The binder, an antibody Fv, covered a largely helical patch on a nuclear transport factor 2 family protein from a Deltaproteobacteria bacterium. The patch was hydrophobic in the middle, with charged and polar side chains around it. All structures and binding outcomes described here were computed, and none has been measured.

Target sequence: MSAHEELKRATDQILAAASKGDFGPLVTALDDEVEVFSEDVPYRFDGRESYLAFLQIAAAGAESTTISFHQSSCRAISETTGVINSYHRLAATPKGGGMPRVQCGRTTLVLAKRGSQWKIVSAHFSPLPKE

Starting design: VH: QVQLTESGPGLVAPSQSLSITCTVSGFSLTNYEVHWVRQPPGKGLEWLVVILKDGSAHYNSALKSRLSISKDNSKSQVFLKMNSLQTDDTAMYYCARGLSMGYWGQGTTLTVSS VL: DIELTQSPATLSVTPGDSVSLSCRASQSLVFLLHWYQQKSHESPRLLIKYIIELDSGIPSRFSGSGSGTDFTLSINSVETEDFGMYFCQQSVSYPLTFGGGTKLEIK

Here is the predicted structure of the unmutated complex.
């Protein structure tokens, strides 16, 4: 199986699970030293535990969260490095119900192969520009 | 090697105060949060408090009025204080590291008895 | 507070059996659900973090599954060393909470 086929299968699985509300595969795929730019804060998260601590706070404020990914592209740059670009739609229902808050944006993931597993080593989430 | 070790008084009379120390090695308190969890004999686990990397804390609201936590990063120590002890505070007290609490000390027993 | 309900309270099995332990949450945990084992007179031991991720050194016969509010710890072919208490734990919101536990015992 080519590196492209392996990368595509791994990332399709992660994104599909997340779209069903199963975030375990996504979290497990984060490298321990991942760097993340989030839409919600102006600074970079350095390390998986730092980013997950932030996501803990976000999860505490929501009754439910859904995300979907659209027009995903998958590029194997080498046998061990790849890039995913996608558009995302994040919908979060506030605690206590009410109208979901929707954020649309752009996702870039950089992955490196560690043994037999593809790990996310960099992630960038940015909002769509306003019209 | 990551290690956490609890130390405390063992036996305390009712209405007194508890002070227990978690001494850590193999990591820096500036990089990881530390939790306190207790377990009464034969019972389940009750989370008490966390002190975060930056020194801020979150307390179990049921016990908040009686608890305080602090740390000394240079000494690699976390301090838990509990006031107004009652017999139902008798338990094993553990400290644990990290968001997923992957490393635990062996625990220190507190008995509150007159 | 987020309530975690574990079932069954006790599970009696013969070594070699495969078992599943249930944890139900009073609200969505997103990904912040962890499983611990505690043997008699020992500290809790992290088995699985973030629903599915085995902690370092944990045998592959352990696995986690679930999402939202319903979670399962599975042990494929129970070994004699696996008998003890199992707890789920959420880290979505303070106070952090544990389930009441499932005792896995020899039949």
């Amino acid at each position: 199986m080519s590196a492209h086929e392996e990368l595509k299968r791994a990332t399709d699985q992660i994104l599909a699970a997340a779209s069903k509300g199963d975030f375990g595969p996504l979290v497990t795929a984060l490298d321990d030293e991942v760097e993340v730019f989030s839409e919600d804060v102006p600074y970079r998260f350095d390390g998986r535990e730092s980013y997950l601590a932030f996501l803990q706070i976000a999860a505490a404020g929501a009754e439910s969260t859904t995300i979907s990914f659209h027009q995903s592209s998958c590029r194997a740059i080498s046998e061990t490095t790849g890039v995913i670009n996608s558009y995302h739609r994040l919908a979060a229902t506030p605690k206590g119900g009410g109208m979901p808050r929707v954020q649309c944006g752009r996702t870039t993931l950089v992955l490196a192969k560690r043994g037999s597993q593809w790990k996310i080593v960099s992630a960038h989430f940015s909002p769509l520009p306003k019209e | 090697q990551v290690q956490l070790t609890e130390s405390g008084p063992g036996l305390v009379a009712p209405s007194q105060s508890l002070s227990i120390t978690c001494t850590v090695s193999g990591f820096s308190l500036t990089n990881y949060e530390v939790h306190w969890v207790r377990q009464p004999p034969g019972k389940g686990l009750e989370w008490l408090v966390v002190i975060l990397k930056d020194g801020s804390a979150h307390y179990n609201s049921a016990l908040k009025s009686r608890l305080s936590i602090s740390k000394d990063n240079s000494k690699s120590q976390v301090f838990l204080k509990m006031n107004s002890l009652q017999t139902d505070d008798t338990a094993m007290y553990y400290c644990a590291r990290g968001l997923s609490m992957g490393y635990w000390g062996q625990g220190t027993t507190l008995t509150v008895s007159s | 507070d987020i309530e975690l309900t574990q079932s069954p309270a006790t599970l009696s099995v013969t070594p070699g059996d495969s078992v599943s332990l249930s944890c139900r949450a009073s609200q969505s945990l997103v990904f912040l659900l962890h499983w611990y084992q505690q043997k008699s007179h020992e500290s809790p031991r992290l088995l699985i973090k973030y629903i599915i991720e085995l902690d370092s050194g944990i045998p592959s016969r352990f696995s986690g599954s679930g999402s939202g509010t319903d979670f399962t710890l599975s042990i494929n072919s129970v070994e004699t060393e696996d008998f003890g208490m199992y707890f789920c734990q959420q880290s979505v919101s303070y106070p952090l909470t544990f389930g009441g536990g499932t005792k896995l015992e020899i039949k």

Residues are numbered sequentially along each chain, without an antibody numbering scheme. At the start, light F31 lay against target F23, V27, L52 and L55, with light Y50 alongside. Light E53 formed a salt bridge with target R48, and heavy L99 and light S91 made backbone hydrogen bonds to target E49 and Q56, respectively. Each step edited the incumbent, the best design up to that point.

## Step 1: three loops

Heavy L99R, light F31I and light Y94S were together expected to weaken binding greatly. The variant had no reliable pose, so only the old contacts offer clues. Heavy L99 had rested on target L52, where a charged arginine may fit poorly, and isoleucine could hardly cover the hydrophobic surface under the light F31 ring. Light Y94 had only grazed target Q56. No single edit could be blamed.

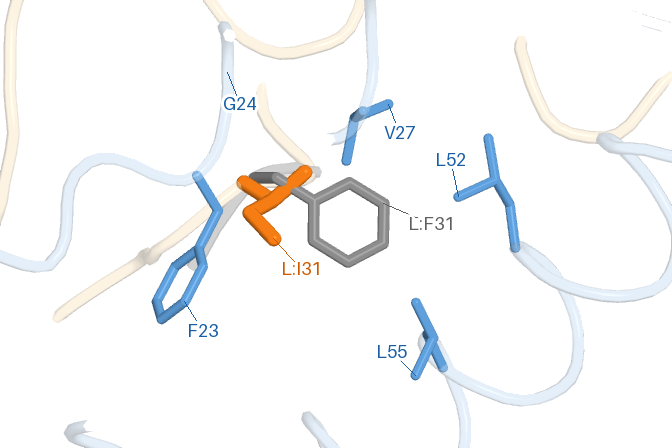
Light F31I laid onto the earlier pose near target F23, V27, L52 and L55, with the old side chain gray, the new one orange and target residues blue. Here and below, any dashes link polar atoms that lie close in one sampled model; the text counts only contacts that most of the models share.

## Step 2: light 28 and 50

With light S28D and Y50P introduced, the prediction was much looser binding. Again the complex could not be placed with confidence. Light S28 had only brushed target E63, but an aspartate there might be repelled. Light Y50 had covered target V27, R48 and L52, and proline would remove that ring while constraining the CDR-L2 backbone.

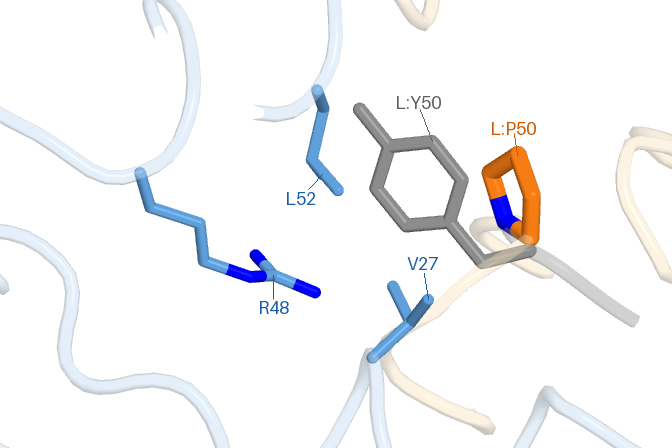
Light Y50P laid onto the earlier pose, beside target V27, R48 and L52.

## Step 3: light 96

The light L96E variant was a stronger predicted binder and became the incumbent. Leucine and glutamate alike made only marginal contact with target Q56, but heavy L99 now packed against that glutamine. A polar neighbour may suit the amide of Q56 better, though the benefit looked indirect.

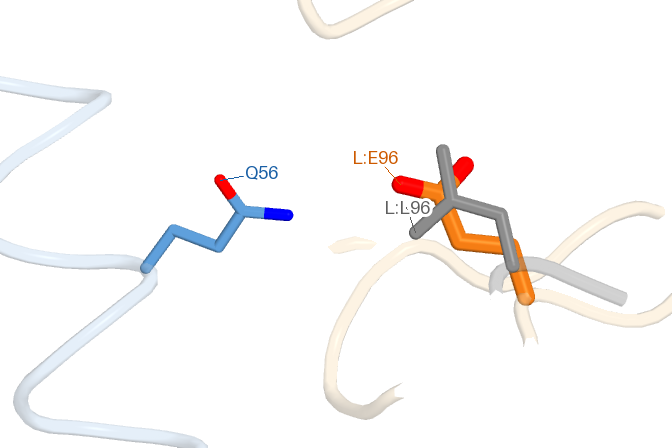
Light L96E near target Q56.

## Step 4: heavy 33 and light 30

For heavy E33T with light V30F, the model indicated impaired binding. The phenylalanine kept the valine's contacts with target F23 and A59 and added T65, while light E96 gained a hydrogen bond to target Q56. Heavy 33 had no consistent target contact in either form. The contacts did not explain the loss, and neither edit was kept.

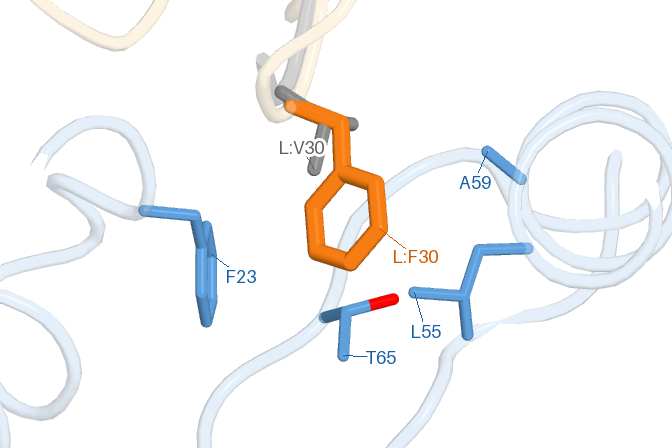
Light V30F among target F23, L55, A59 and T65.

## Step 5: heavy 53, light 32 and 94

Heavy K53N, light L32S and light Y94H came next, and predicted binding worsened sharply. No dependable pose emerged. Of the old residues, only light L32 had packed against the target, at Q56. Shrinking it to serine plausibly left a gap, but the other edits may have contributed.

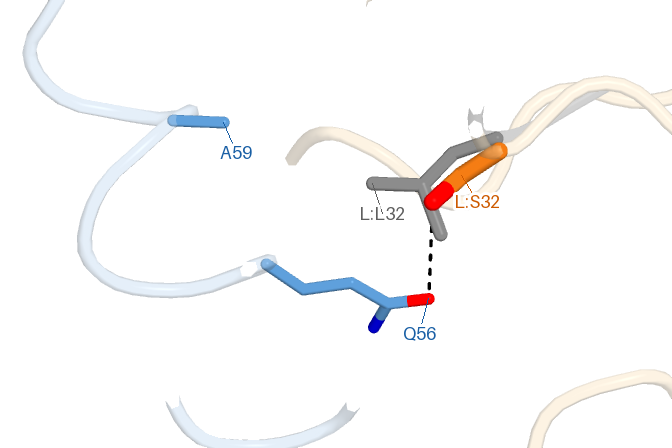
Light L32S beside target Q56 and A59.

## Step 6: light 30 and 32

Light V30F and L32F were expected to improve binding, and both were carried forward. Light F30 left target F23 and spread over A59, A62, S64 and T65. Light F32 reached target L55 and A59 as well as the leucine's old partner, Q56.

Small side chains such as alanine leave room for a ring to lie close, and the wider coverage probably outweighed two lost contacts: heavy L99 with target Q56, and light Y50 with target R48. Since V30F had also appeared in the poorer variant of step 4, its value may depend on the accompanying edit.

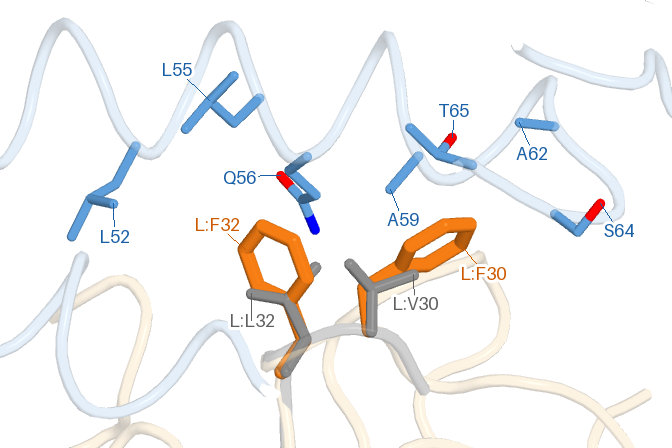
Light V30F and L32F against target L55, Q56, A59, A62, S64 and T65.

## Step 7: light 94

Introducing light Y94K gave tighter predicted binding, and the lysine was kept. Like the tyrosine, it only skimmed target Q56, so direct contacts did not account for the gain. A flexible, charged side chain may simply sit more comfortably at this edge.

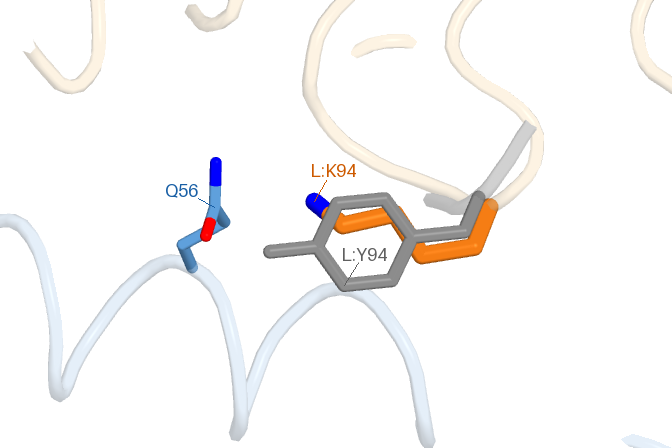
Light Y94K near target Q56.

## Step 8: light 93

The light S93D variant was a roughly equivalent binder in the model and was not adopted. The serine had no regular partner, whereas the aspartate formed a salt bridge with target K95. Such pairs often yield little on a protein surface, because both charges give up favorable contacts with water.

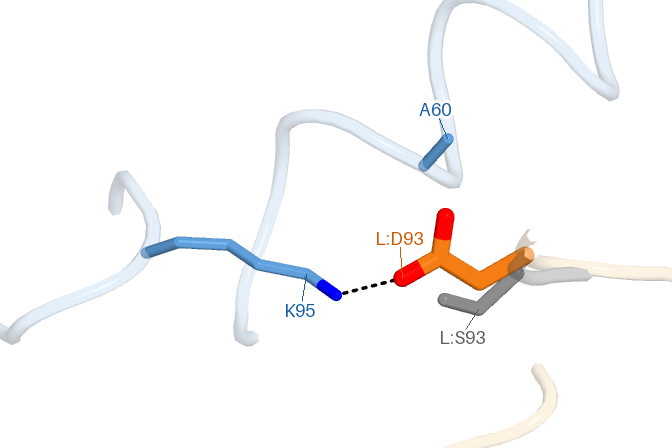
Light S93D with target A60 and K95.

## Step 9: heavy 34 and 98, light 93

The model's output for heavy V34M, heavy G98N and light S93D was severely impaired binding. The salt bridge to target K95 formed again, heavy 34 stayed out of steady contact, and heavy 98 grazed target E49 before and after. Because S93D alone had been about neutral, suspicion fell on the heavy edits.

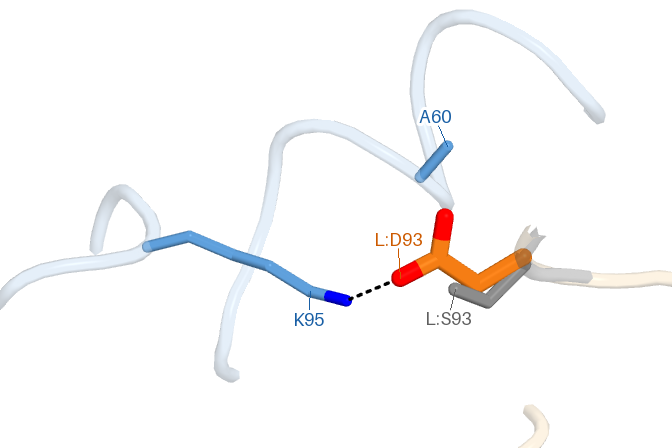
Light S93D in this variant, near target A60 and K95.

## Step 10: heavy 98 and 100

When heavy G98N was paired with heavy S100D, computed binding fell steeply. The pose was too uncertain to read. Heavy G98 had lain at the fringe of target E49, and heavy S100 had made no lasting contact. The edits flanked heavy L99 and could have disturbed its backbone hydrogen bond, or brought an unwelcome negative charge toward target E49.

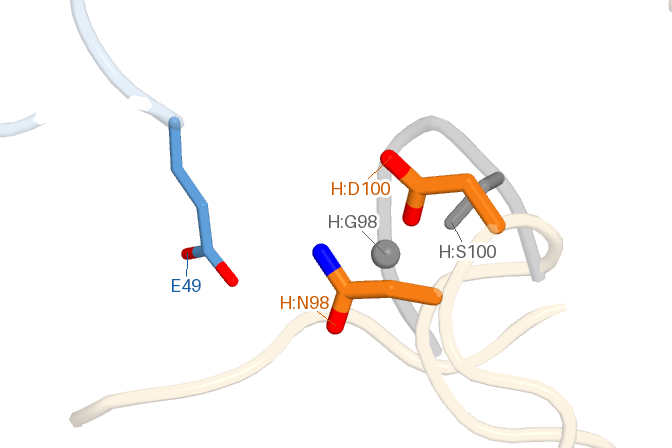
Heavy G98N and S100D near target E49.

## Step 11: light 92 and 94

Light V92A with K94H was expected to weaken binding. The valine had packed on target A59, while the shorter alanine only brushed Q56 and A60, and light F30 lost target S64. Light 94 stayed marginal to target Q56. Thinner packing is a reasonable explanation, but the pair also removed the lysine favored in step 7.

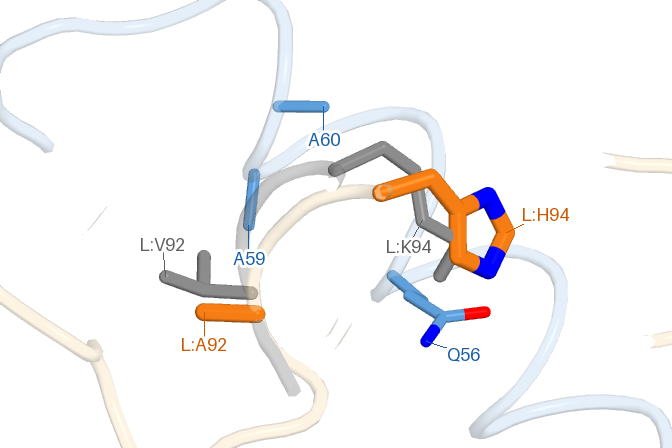
Light V92A and K94H beside target Q56, A59 and A60.

## Step 12: heavy 98

Introducing heavy G98N alone led to far looser predicted binding. Only a faint contact with target E49 disappeared, too little to explain the drop. Glycine may permit a CDR-H3 conformation or close fit that asparagine cannot match. This edit could by itself account for steps 9 and 10, though it does not clear its companions.

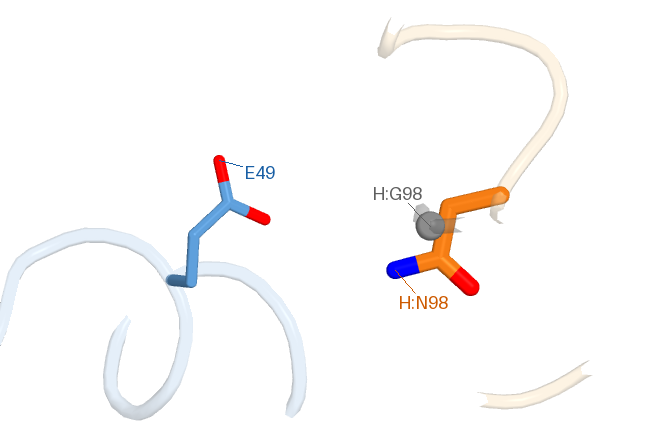
Heavy G98N near target E49.

## Step 13: light 30

The light F30R variant was a much weaker predicted binder than the incumbent. Arginine hydrogen-bonded to the backbone of target A62 and E63 but gave up the ring's packing on A59, A62, S64 and T65. A hydrogen bond from light Q27 to target K95 also went. The new polar contacts apparently could not replace broad packing.

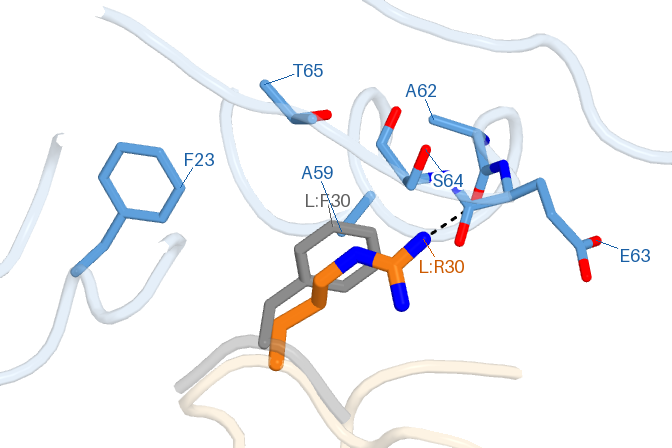
Light F30R among target F23, A59, A62, E63, S64 and T65.

## Step 14: heavy 32, light 51 and 93

For heavy Y32W, light I51V and light S93G, the model returned improved binding, and all three entered the incumbent. Heavy Y32 had packed on target E49 in the starting design but no longer did so consistently. The larger tryptophan restored that contact, perhaps against the glutamate's aliphatic stem. Neither light position touched the target steadily, before or after. The tryptophan offered the most visible explanation, but was never tested alone.

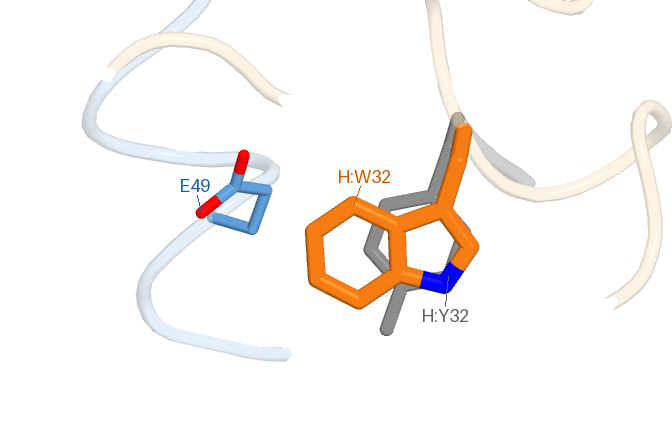
Heavy Y32W beside target E49.

## Step 15: light 30 revisited

Light F30P was then examined, and modelled binding worsened markedly. Proline touched target F23 and A59, as the original valine had, but no longer reached A62, S64 or T65. Together with step 13, this suggested that in this setting the position needed both reach and a broad nonpolar face. Proline may also have strained CDR-L1.

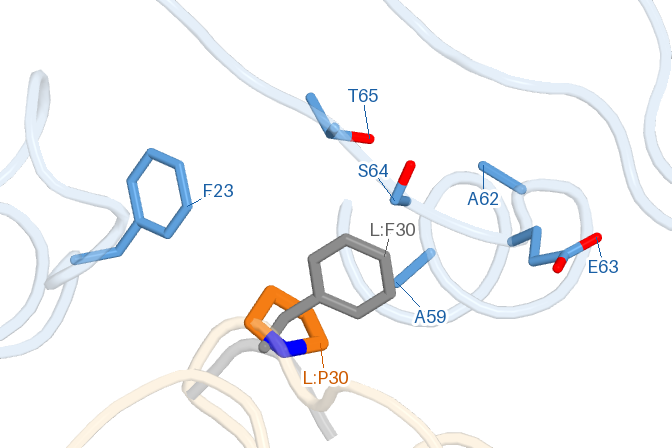
Light F30P among target F23, A59, A62, E63, S64 and T65.

## The resulting design

The best design was that of step 14, predicted to bind far better than the start and with a confidently modelled interface. It carried heavy Y32W and light V30F, L32F, I51V, S93G, Y94K and L96E.

Final design: VH: QVQLTESGPGLVAPSQSLSITCTVSGFSLTNWEVHWVRQPPGKGLEWLVVILKDGSAHYNSALKSRLSISKDNSKSQVFLKMNSLQTDDTAMYYCARGLSMGYWGQGTTLTVSS VL: DIELTQSPATLSVTPGDSVSLSCRASQSLFFFLHWYQQKSHESPRLLIKYVIELDSGIPSRFSGSGSGTDFTLSINSVETEDFGMYFCQQSVGKPETFGGGTKLEIK

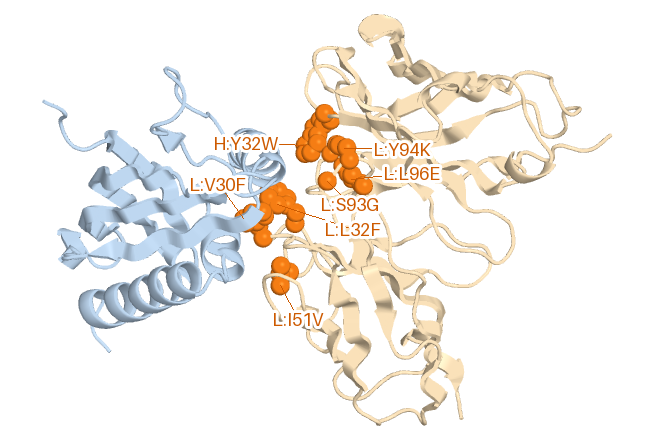
The whole final complex, with the target pale blue, the binder pale orange and side chains that differ from the start as orange spheres.

The predictions favored an aromatic CDR-L1 on this target: light F31 over target F23, V27, L52 and L55, light F32 along L55, Q56 and A59, and light F30 extending to A62, S64 and T65. Light Y50, I52 and V92 supplied further nonpolar packing. At target E49, the favored design placed heavy W32 and L99, with glycine retained at heavy 98. Light E53 kept its salt bridge to target R48 and light S91 its backbone hydrogen bond to Q56, while lysine at light 94 and glutamate at light 96 were preferred at the margin.

The models argued most clearly against arginine or proline at light 30 and asparagine at heavy 98. Shrinking light 31, 32 or 92, or replacing light Y50 or heavy L99, also looked unfavorable, though only in combined edits. An added salt bridge to target K95 brought no clear predicted gain.